Designing a nanobody against an Rv0078-like protein

The target is the transcriptional regulator Rv0078-like C-terminal domain-containing protein from Mycobacterium.

Target sequence: MGRMAPDRHALGLGLLVGALERGMAAGVIQRVPLPPLSHLLLAALTESALQIADATDKDRTRVEVERAFMALLEGLRV

Starting nanobody, numbered sequentially rather than by an antibody scheme: QVQLVETGGGLVQPGGSLRLSCTASGYTLFFEFDNWVRQAPGKGLEWLSGISSSGGIIYYVDSVKGRFTISRDNAKNTLYLQMNSLQPDDTAVYFCARGAFGFDVELFQYWGQGTQVTVSS

In silico complex, binder last:
């Protein structure tokens, strides 16, 4: 039996993709194909969680990962 | 569903201070910001400030830098706005709001009901 991703990652991805979709419709987010974008975002969320889990200083790593992830999202703005 | 509730509004003299609170029923997701937004009488929504889930990333609109301070207490699931040197043109309903991409009020998914702040002699 294959393993499902944790519910928190799936819920978080859905909320993020929904916000991006609304932003694309409003013309404030670049129009990109959502299926491949969603897969890339899921990979980034999963890797973010793994980096934090594996870190010696989890609080510092969480802030650094937040900054990196936000920089990626900011690149999607028009 | 997330519920947001603002408190701490009221009447204050020019030059005075107020601290607003926003209590949330759910945690901020990794990529979400919590924000303060205001609406002056007869005006549109004005984004003021946003803070990341960890509290490690903070933004302000230029007009409030140095006077307003956003903070959060994650143990209490509460967002704060300390407002100093208040002037009559700060009079507005103040909202807390949550969503990805701070700044874009049209994209925020969750909003509180607002708390009135009135600055008057």

All structures and binding outcomes here are computed predictions, and none has been measured.

Step 1. Q: What happens when the binder takes aspartate in place of Phe30, tyrosine in place of Phe31 and glutamate in place of Asp104? A: It ranks far worse than the starting design, which remains the incumbent, the best so far. Originally, Phe30 rests on the target's Ser48, Val65, Glu66 and Phe69, Phe31 on its Gly12, Leu16 and Phe69, and Asp104 pairs with its Arg77. The variant cannot be placed reliably, but burying a charge on that largely nonpolar surface is a likely cost.

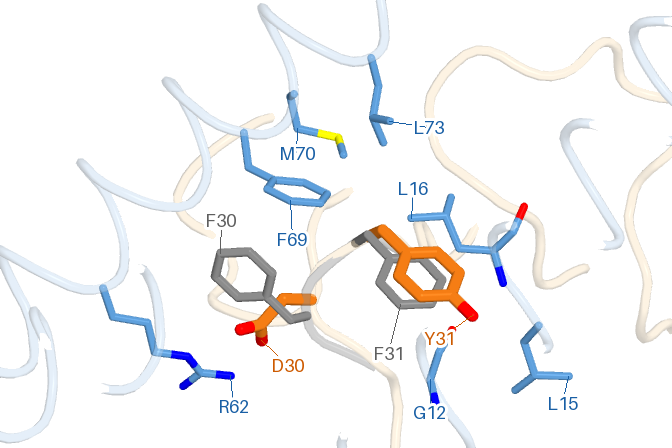
Aspartate and tyrosine in place of Phe30 and Phe31, overlaid on the earlier pose near target Leu16 and Phe69, with old side chains gray, new ones orange and target residues blue. The close-ups each come from a single predicted structure, whose polar contacts are dashed; the description keeps to bonds found in a majority of the models.

Step 2. Q: How about valine in place of Phe31 and tyrosine in place of Phe103? A: This design is predicted to bind worse. Val31 still reaches target Phe69 but loses Gly12 and Leu16. Tyr103 adds a hydrogen bond to target Glu74, which the phenylalanine only grazes. The lost packing may outweigh that gain.

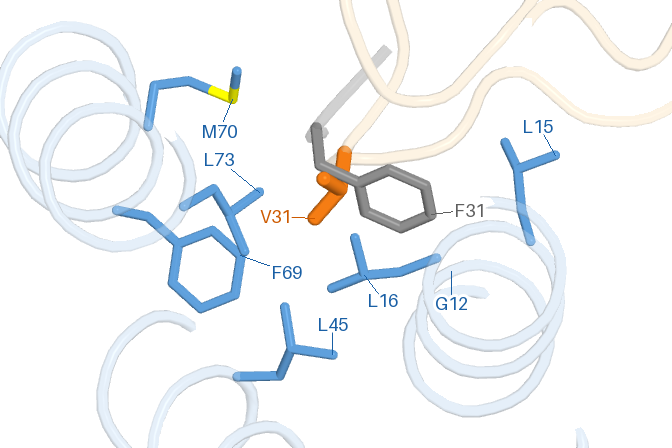
Valine in place of Phe31, with target Gly12, Leu16 and Phe69.

Step 3. Q: What comes of asparagine in place of Ser52 and aspartate in place of Ile57, both in CDR2? A: The design ranks far worse, and its position on the target is uncertain. In the incumbent, Ser52 hydrogen-bonds to target Glu66, and Ile57 lies against target Glu66 and Arg67. An aspartate there would plausibly give up packing and repel the glutamate.

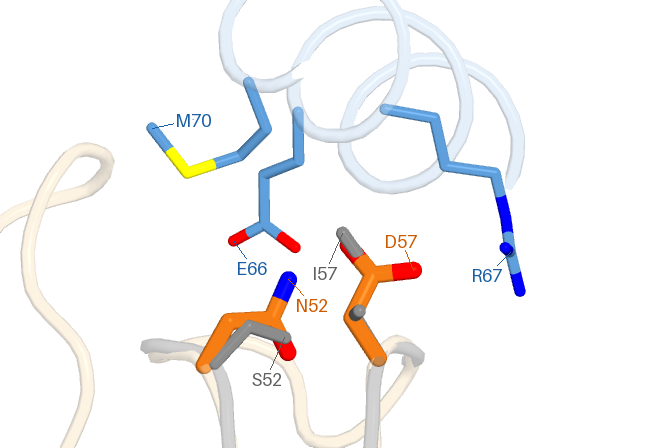
Aspartate in place of Ile57 and asparagine in place of Ser52, overlaid on the earlier pose by target Glu66, Arg67 and Met70.

Step 4. Q: And aspartate in place of Ser53, with histidine in place of Phe101? A: Predicted binding is far worse, with no dependable structure. The incumbent's Ser53 hydrogen-bonds to target Arg62, while Phe101 sits among the target's Leu20, Ile29, Leu73 and Arg77. Smaller, more polar histidine probably suits this greasy patch poorly, though the edits are not tested apart.

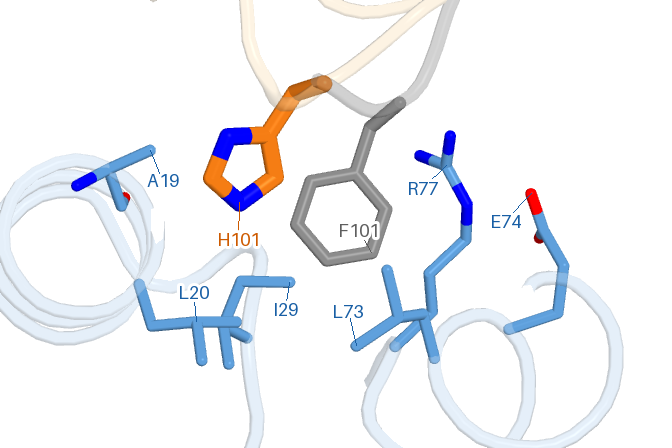
Histidine in place of Phe101, overlaid on the earlier pose among target Leu20, Ile29 and Leu73.

Step 5. Q: What do threonine in place of Ser54 and arginine in place of Phe103 do? A: The design ranks far better and becomes the incumbent. Thr54 keeps serine's hydrogen bonds to target Glu66 and, with its extra methyl group, also packs against the target's Arg62, Val63 and Glu66. Arg103 turns a glancing contact into a salt bridge with target Glu74, despite the like charge of target Arg77 nearby. Either edit, or both, could supply the gain.

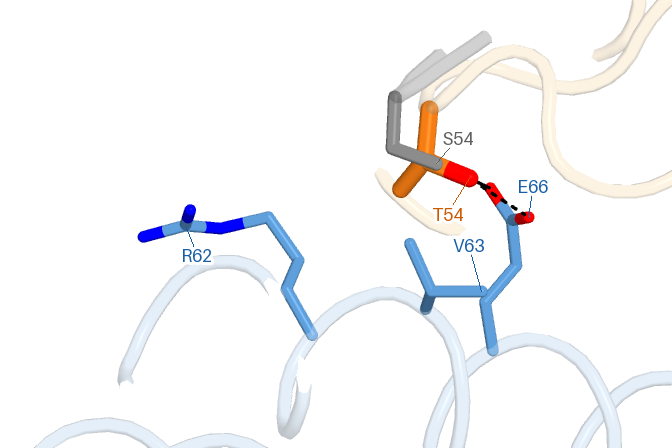
Threonine in place of Ser54, with target Arg62, Val63 and Glu66.

Step 6. Q: What follows from tyrosine in place of Leu29, serine in place of Arg103 and threonine in place of Asp104? A: The result ranks worse. Tyr29 settles onto the target's Arg8, Gly12 and Leu15, which leucine only brushes, and hydrogen-bonds to the backbone there. But the salt bridges to target Glu74 and Arg77 disappear, along with binder Gly102's backbone bond to Arg77. The new CDR1 contacts apparently cannot repay these CDR3 losses.

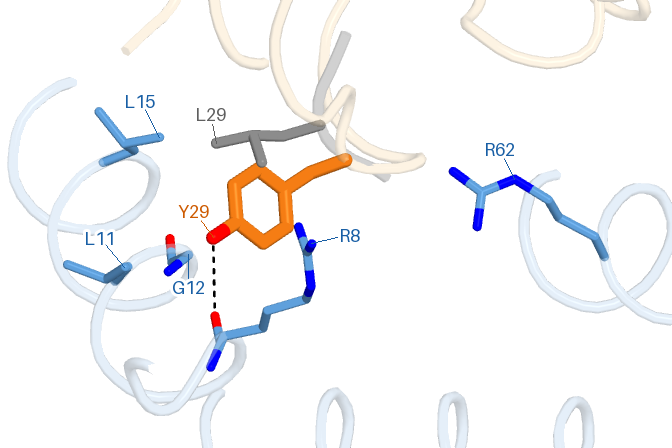
Tyrosine in place of Leu29, with target Arg8, Gly12 and Leu15.

Step 7. Q: How does the binder fare with tyrosine in place of both Phe30 and Ser53? A: It is predicted to bind far worse. Position 53 keeps its backbone bond to target Glu66. Tyr30, however, loses the phenylalanine's packing on target Val65 and Phe69 and merely skims the neighboring surface, suggesting that this nonpolar site accommodates a hydroxyl poorly.

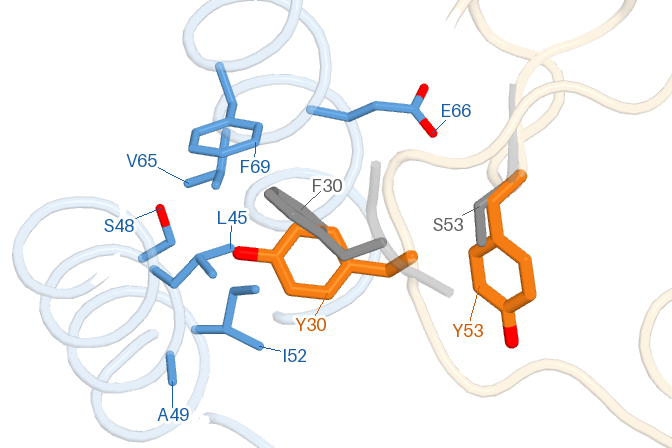
Tyrosines in place of Phe30 and Ser53, with target Ser48, Val65, Glu66 and Phe69.

Step 8. Q: What about aspartate in place of Arg103 and glutamate in place of Leu107? A: This pair ranks far worse. Both acids form salt bridges with target Arg22, to which Leu107 offers a backbone hydrogen bond. Meanwhile the bridge to target Glu74 goes, as do binder Phe101's contact with target Ile29 and binder Gly102's bond to target Arg77. Reversing the charge may draw the loop away from its earlier partners.

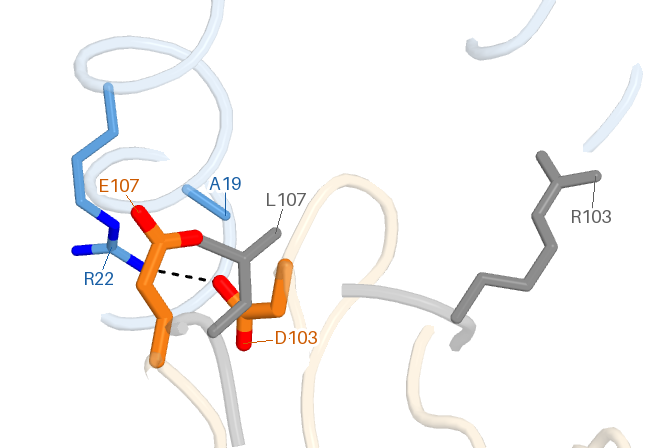
Glutamate in place of Leu107 and aspartate in place of Arg103, near target Ala19 and Arg22, with the old binder overlaid on the new pose.

Step 9. Q: What is the effect of tyrosine in place of Phe31 and lysine in place of Gly56? A: Binding is expected to be far worse. Tyr31 leaves the target's Gly12, Leu16 and Phe69 and just grazes its Met70. Lys56 loses glycine's backbone bond to target Arg67 and finds no lasting partner. A hydroxyl in a nonpolar site and a positive charge near arginine could each contribute.

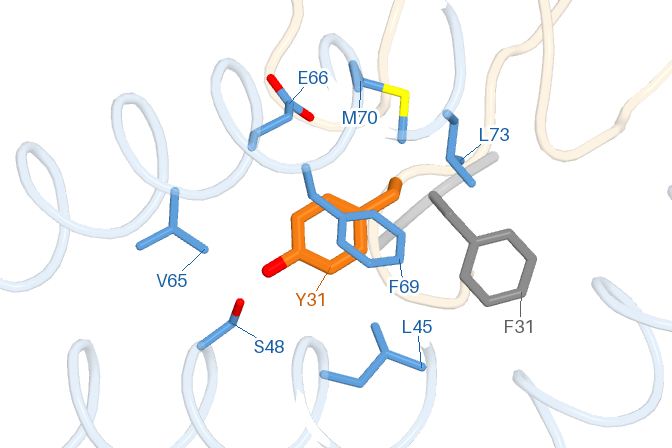
Tyrosine in place of Phe31, with target Phe69, Met70 and Leu73.

Step 10. Q: How do histidine in place of Phe31 and phenylalanine in place of Leu107 compare with the incumbent? A: They rank far worse. No trustworthy complex shows what becomes of Phe31's packing or Leu107's backbone bond to target Arg22. Histidine may be too polar for target Leu16 and Phe69, but the added bulk at 107 cannot be ruled out.

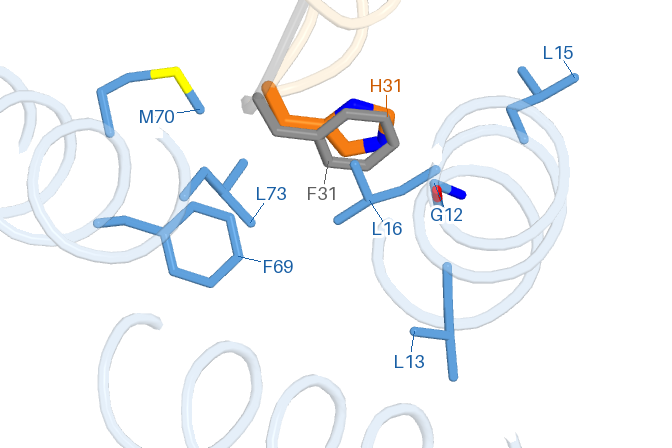
Histidine in place of Phe31, with target Gly12, Leu16 and Phe69.

Step 11. Q: What if the binder has serine in place of Gly56 and lysine in place of Gly102? A: Its predicted binding is far worse. Ser56 retains the backbone bond to target Arg67, and adds packing on target Val63 and a hydrogen bond to Glu66. Lys102 keeps the backbone bond to target Arg77 but brings a like charge close to it, and pairs with target Glu74 while binder Arg103 loses that bridge. Crowded positive charge is the likelier problem.

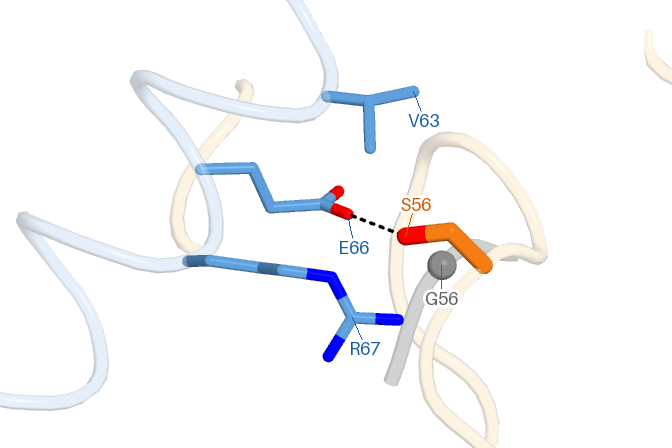
Serine in place of Gly56, with target Val63, Glu66 and Arg67.

Step 12. Q: And arginine in place of Thr54, with tryptophan in place of Arg103? A: The variant ranks far worse and has no reliable placement. Tryptophan cannot reproduce the salt bridge to target Glu74, and arginine would put a long, positive side chain where threonine fits beside target Arg62. Both are plausible costs.

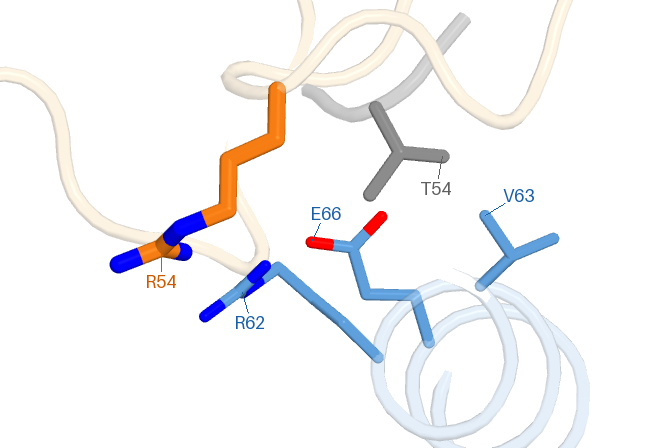
Arginine in place of Thr54, with target Arg62, Val63 and Glu66.

Step 13. Q: Where do glycine in place of Arg103 and valine in place of Asp104 leave the design? A: It ranks worse. Gly103 makes no steady contact, and Val104 only brushes target Val28 and Arg77. As in step 6, the salt bridges and binder Gly102's backbone bond vanish together, which suggests that this charged pair helps hold CDR3 in position.

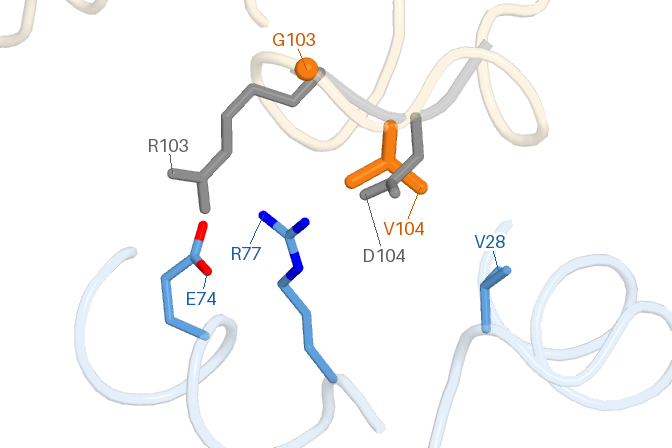
Valine in place of Asp104 and glycine in place of Arg103, with target Val28, Glu74 and Arg77.

Step 14. Q: What results from leucine in place of Ala100 and proline in place of Gly102? A: The design is predicted to bind worse. Leu100 packs against the target's Leu16, Ala19, Leu20 and Leu73, a surface alanine hardly reaches. But Pro102 loses the backbone bond to target Arg77, and binder Phe101 slips off target Leu20. Proline's rigid backbone may distort the loop and mask any benefit from leucine.

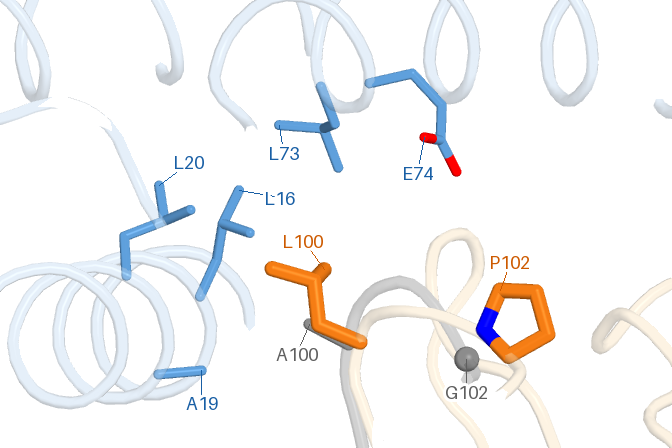
Leucine in place of Ala100 and proline in place of Gly102, with target Leu16, Leu20 and Leu73.

Step 15. Q: What about tyrosine in place of Phe31, leucine in place of Gly56 and isoleucine in place of Leu107? A: Together they rank far worse. This time Tyr31 keeps the ring's packing and hydrogen-bonds to the backbone of target Gly12. Ile107 adds packing on target Arg22, Gly23 and Val28, while Leu56 trades the backbone bond to target Arg67 for contact with Val63. These contacts do not readily explain so large a drop.

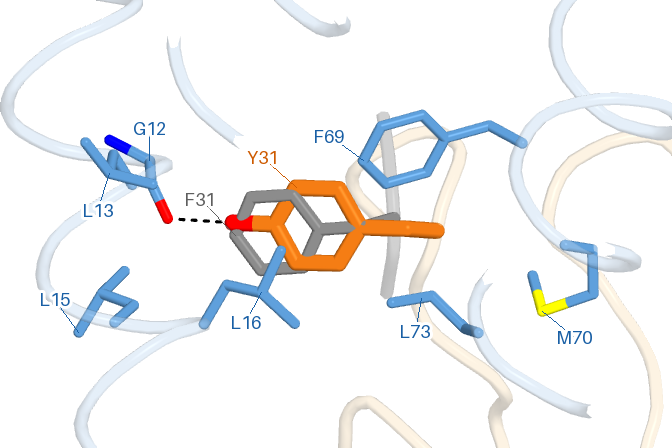
Tyrosine in place of Phe31, with target Gly12, Leu16 and Phe69.

Step 16. Q: What happens with serine in place of Gly56 and tryptophan in place of Ala100? A: The design ranks better, and both edits pass into the incumbent. Where alanine makes scant contact, Trp100 spans the target's Gly12, Leu15, Leu16, Leu45, Phe69 and Leu73 and hydrogen-bonds to the Gly12 backbone. Its broad ring and NH group seem well matched to this surface. Binder Phe31 moves off target Gly12 and Leu16, toward Val65 and Met70. Ser56 again bonds to target Glu66 and Arg67, so it may share the credit.

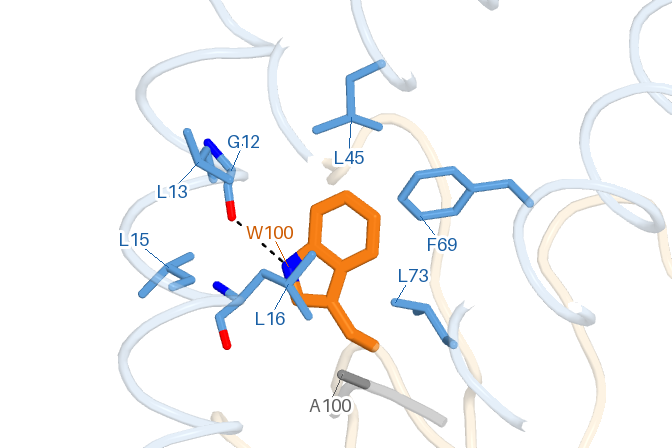
Tryptophan in place of Ala100, with target Gly12, Leu16, Leu45, Phe69 and Leu73.

Step 17. Q: How do phenylalanine in place of Leu29 and isoleucine in place of Phe30 fare? A: They rank about the same, and the incumbent stays. Phe29 keeps target Leu15 and adds Gly12. Ile30 holds target Ala49 and Ile52 but gives up His9, Ser48 and a backbone bond to Arg62. The gains and losses may simply cancel.

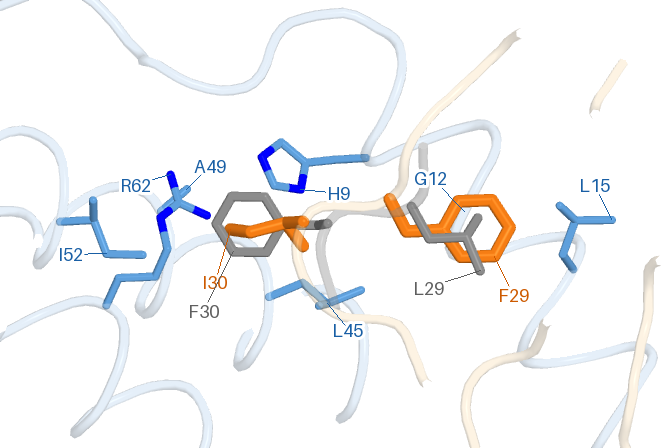
Isoleucine in place of Phe30 and phenylalanine in place of Leu29, with target Gly12, Leu15, Ala49 and Ile52.

Step 18. Q: What comes of isoleucine in place of Phe31, tyrosine in place of Ser52 and aspartate in place of Gln109? A: This design is predicted to bind better and takes over as the incumbent. Ile31 keeps target Glu66, Phe69 and Met70 and adds Leu73, while binder Phe30 takes up target Leu45 and Val65, which position 31 releases. Tyr52 preserves the hydrogen bond to target Glu66 and gains packing on Met70. Asp109 stays against target Leu15, exchanging a hydrogen bond to its backbone for a salt bridge with target Arg22. No one edit can be singled out.

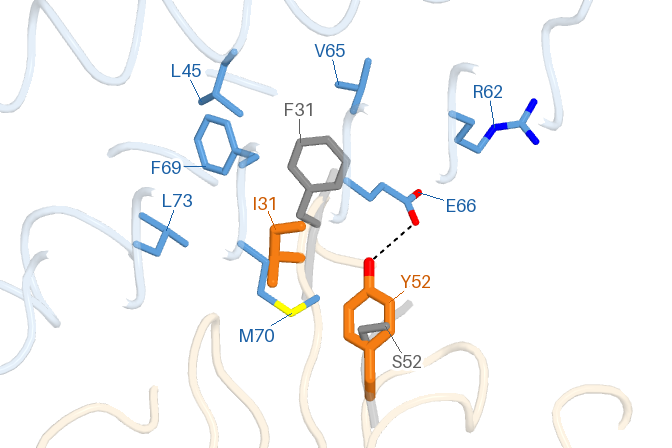
Isoleucine in place of Phe31 and tyrosine in place of Ser52, with target Glu66, Phe69, Met70 and Leu73.

Step 19. Q: What do isoleucine in place of Phe30, tyrosine in place of Phe101 and isoleucine in place of Leu107 do? A: The variant ranks far worse, with no credible bound structure. In the incumbent, Phe30 packs broadly around target Leu45 and Phe69, Phe101 meets target Leu16, Leu20 and Leu73, and Leu107 covers target Val28 and Ile29. A hydroxyl among leucines may be costly, and Phe30 may matter more than it does in step 17.

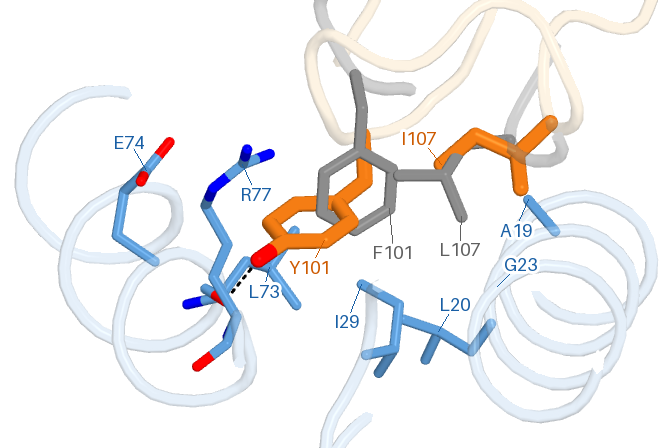
Tyrosine in place of Phe101 and isoleucine in place of Leu107, with target Leu20, Ile29 and Leu73.

The best design is that of step 18, which ranks far better than the start and has a confidently predicted interface. It carries Thr54 and Arg103 from step 5, Ser56 and Trp100 from step 16, and Ile31, Tyr52 and Asp109 from step 18.

Final sequence: QVQLVETGGGLVQPGGSLRLSCTASGYTLFIEFDNWVRQAPGKGLEWLSGIYSTGSIIYYVDSVKGRFTISRDNAKNTLYLQMNSLQPDDTAVYFCARGWFGRDVELFDYWGQGTQVTVSS

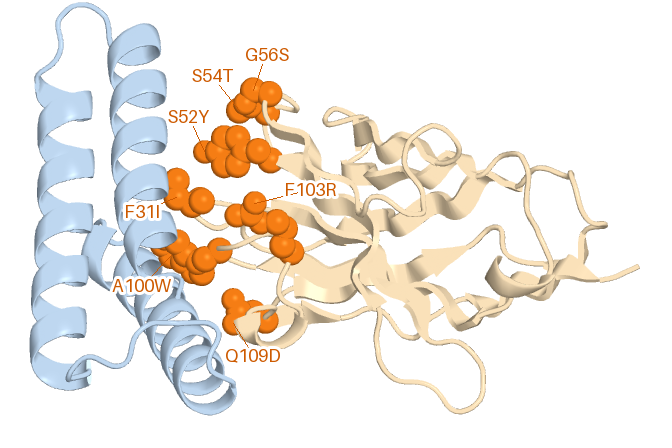
The whole final complex, with the target pale blue, the binder pale orange and side chains that differ from the start as orange spheres.

What does this target want from a binder? The predictions favor hydrophobic side chains across its helices. Binder Trp100 covers target Gly12, Leu16, Leu45, Phe69 and Leu73, flanked by binder Phe101 on target Leu20 and by binder Phe30, Ile31 and Phe33 around target Phe69 and Met70. The preferred size at position 31 may depend on its neighbors: valine appears in a worse design alongside Ala100, and isoleucine in a better one alongside Trp100.

Around that core, the predictions favor matched polar partners. Binder Arg103, Asp104 and Asp109 pair with target Glu74, Arg77 and Arg22 respectively, and binder Gly102 offers its backbone to Arg77. In CDR2, hydroxyl-bearing Tyr52, Thr54 and Ser56 suit the region of target Glu66. Nonpolar Ile57 and Leu107 in the binder extend the packing, the first onto target Met70 and the second onto target Val28 and Ile29.

The predictions disfavor designs with polar or charged side chains at binder positions 30, 31 and 101, even tyrosine, as well as those with long side chains at 56, an acid at 57, or replacements for Gly102, Arg103 or Asp104. Because every step combines edits, these preferences are inferences, and added contacts alone do not ensure better predicted binding.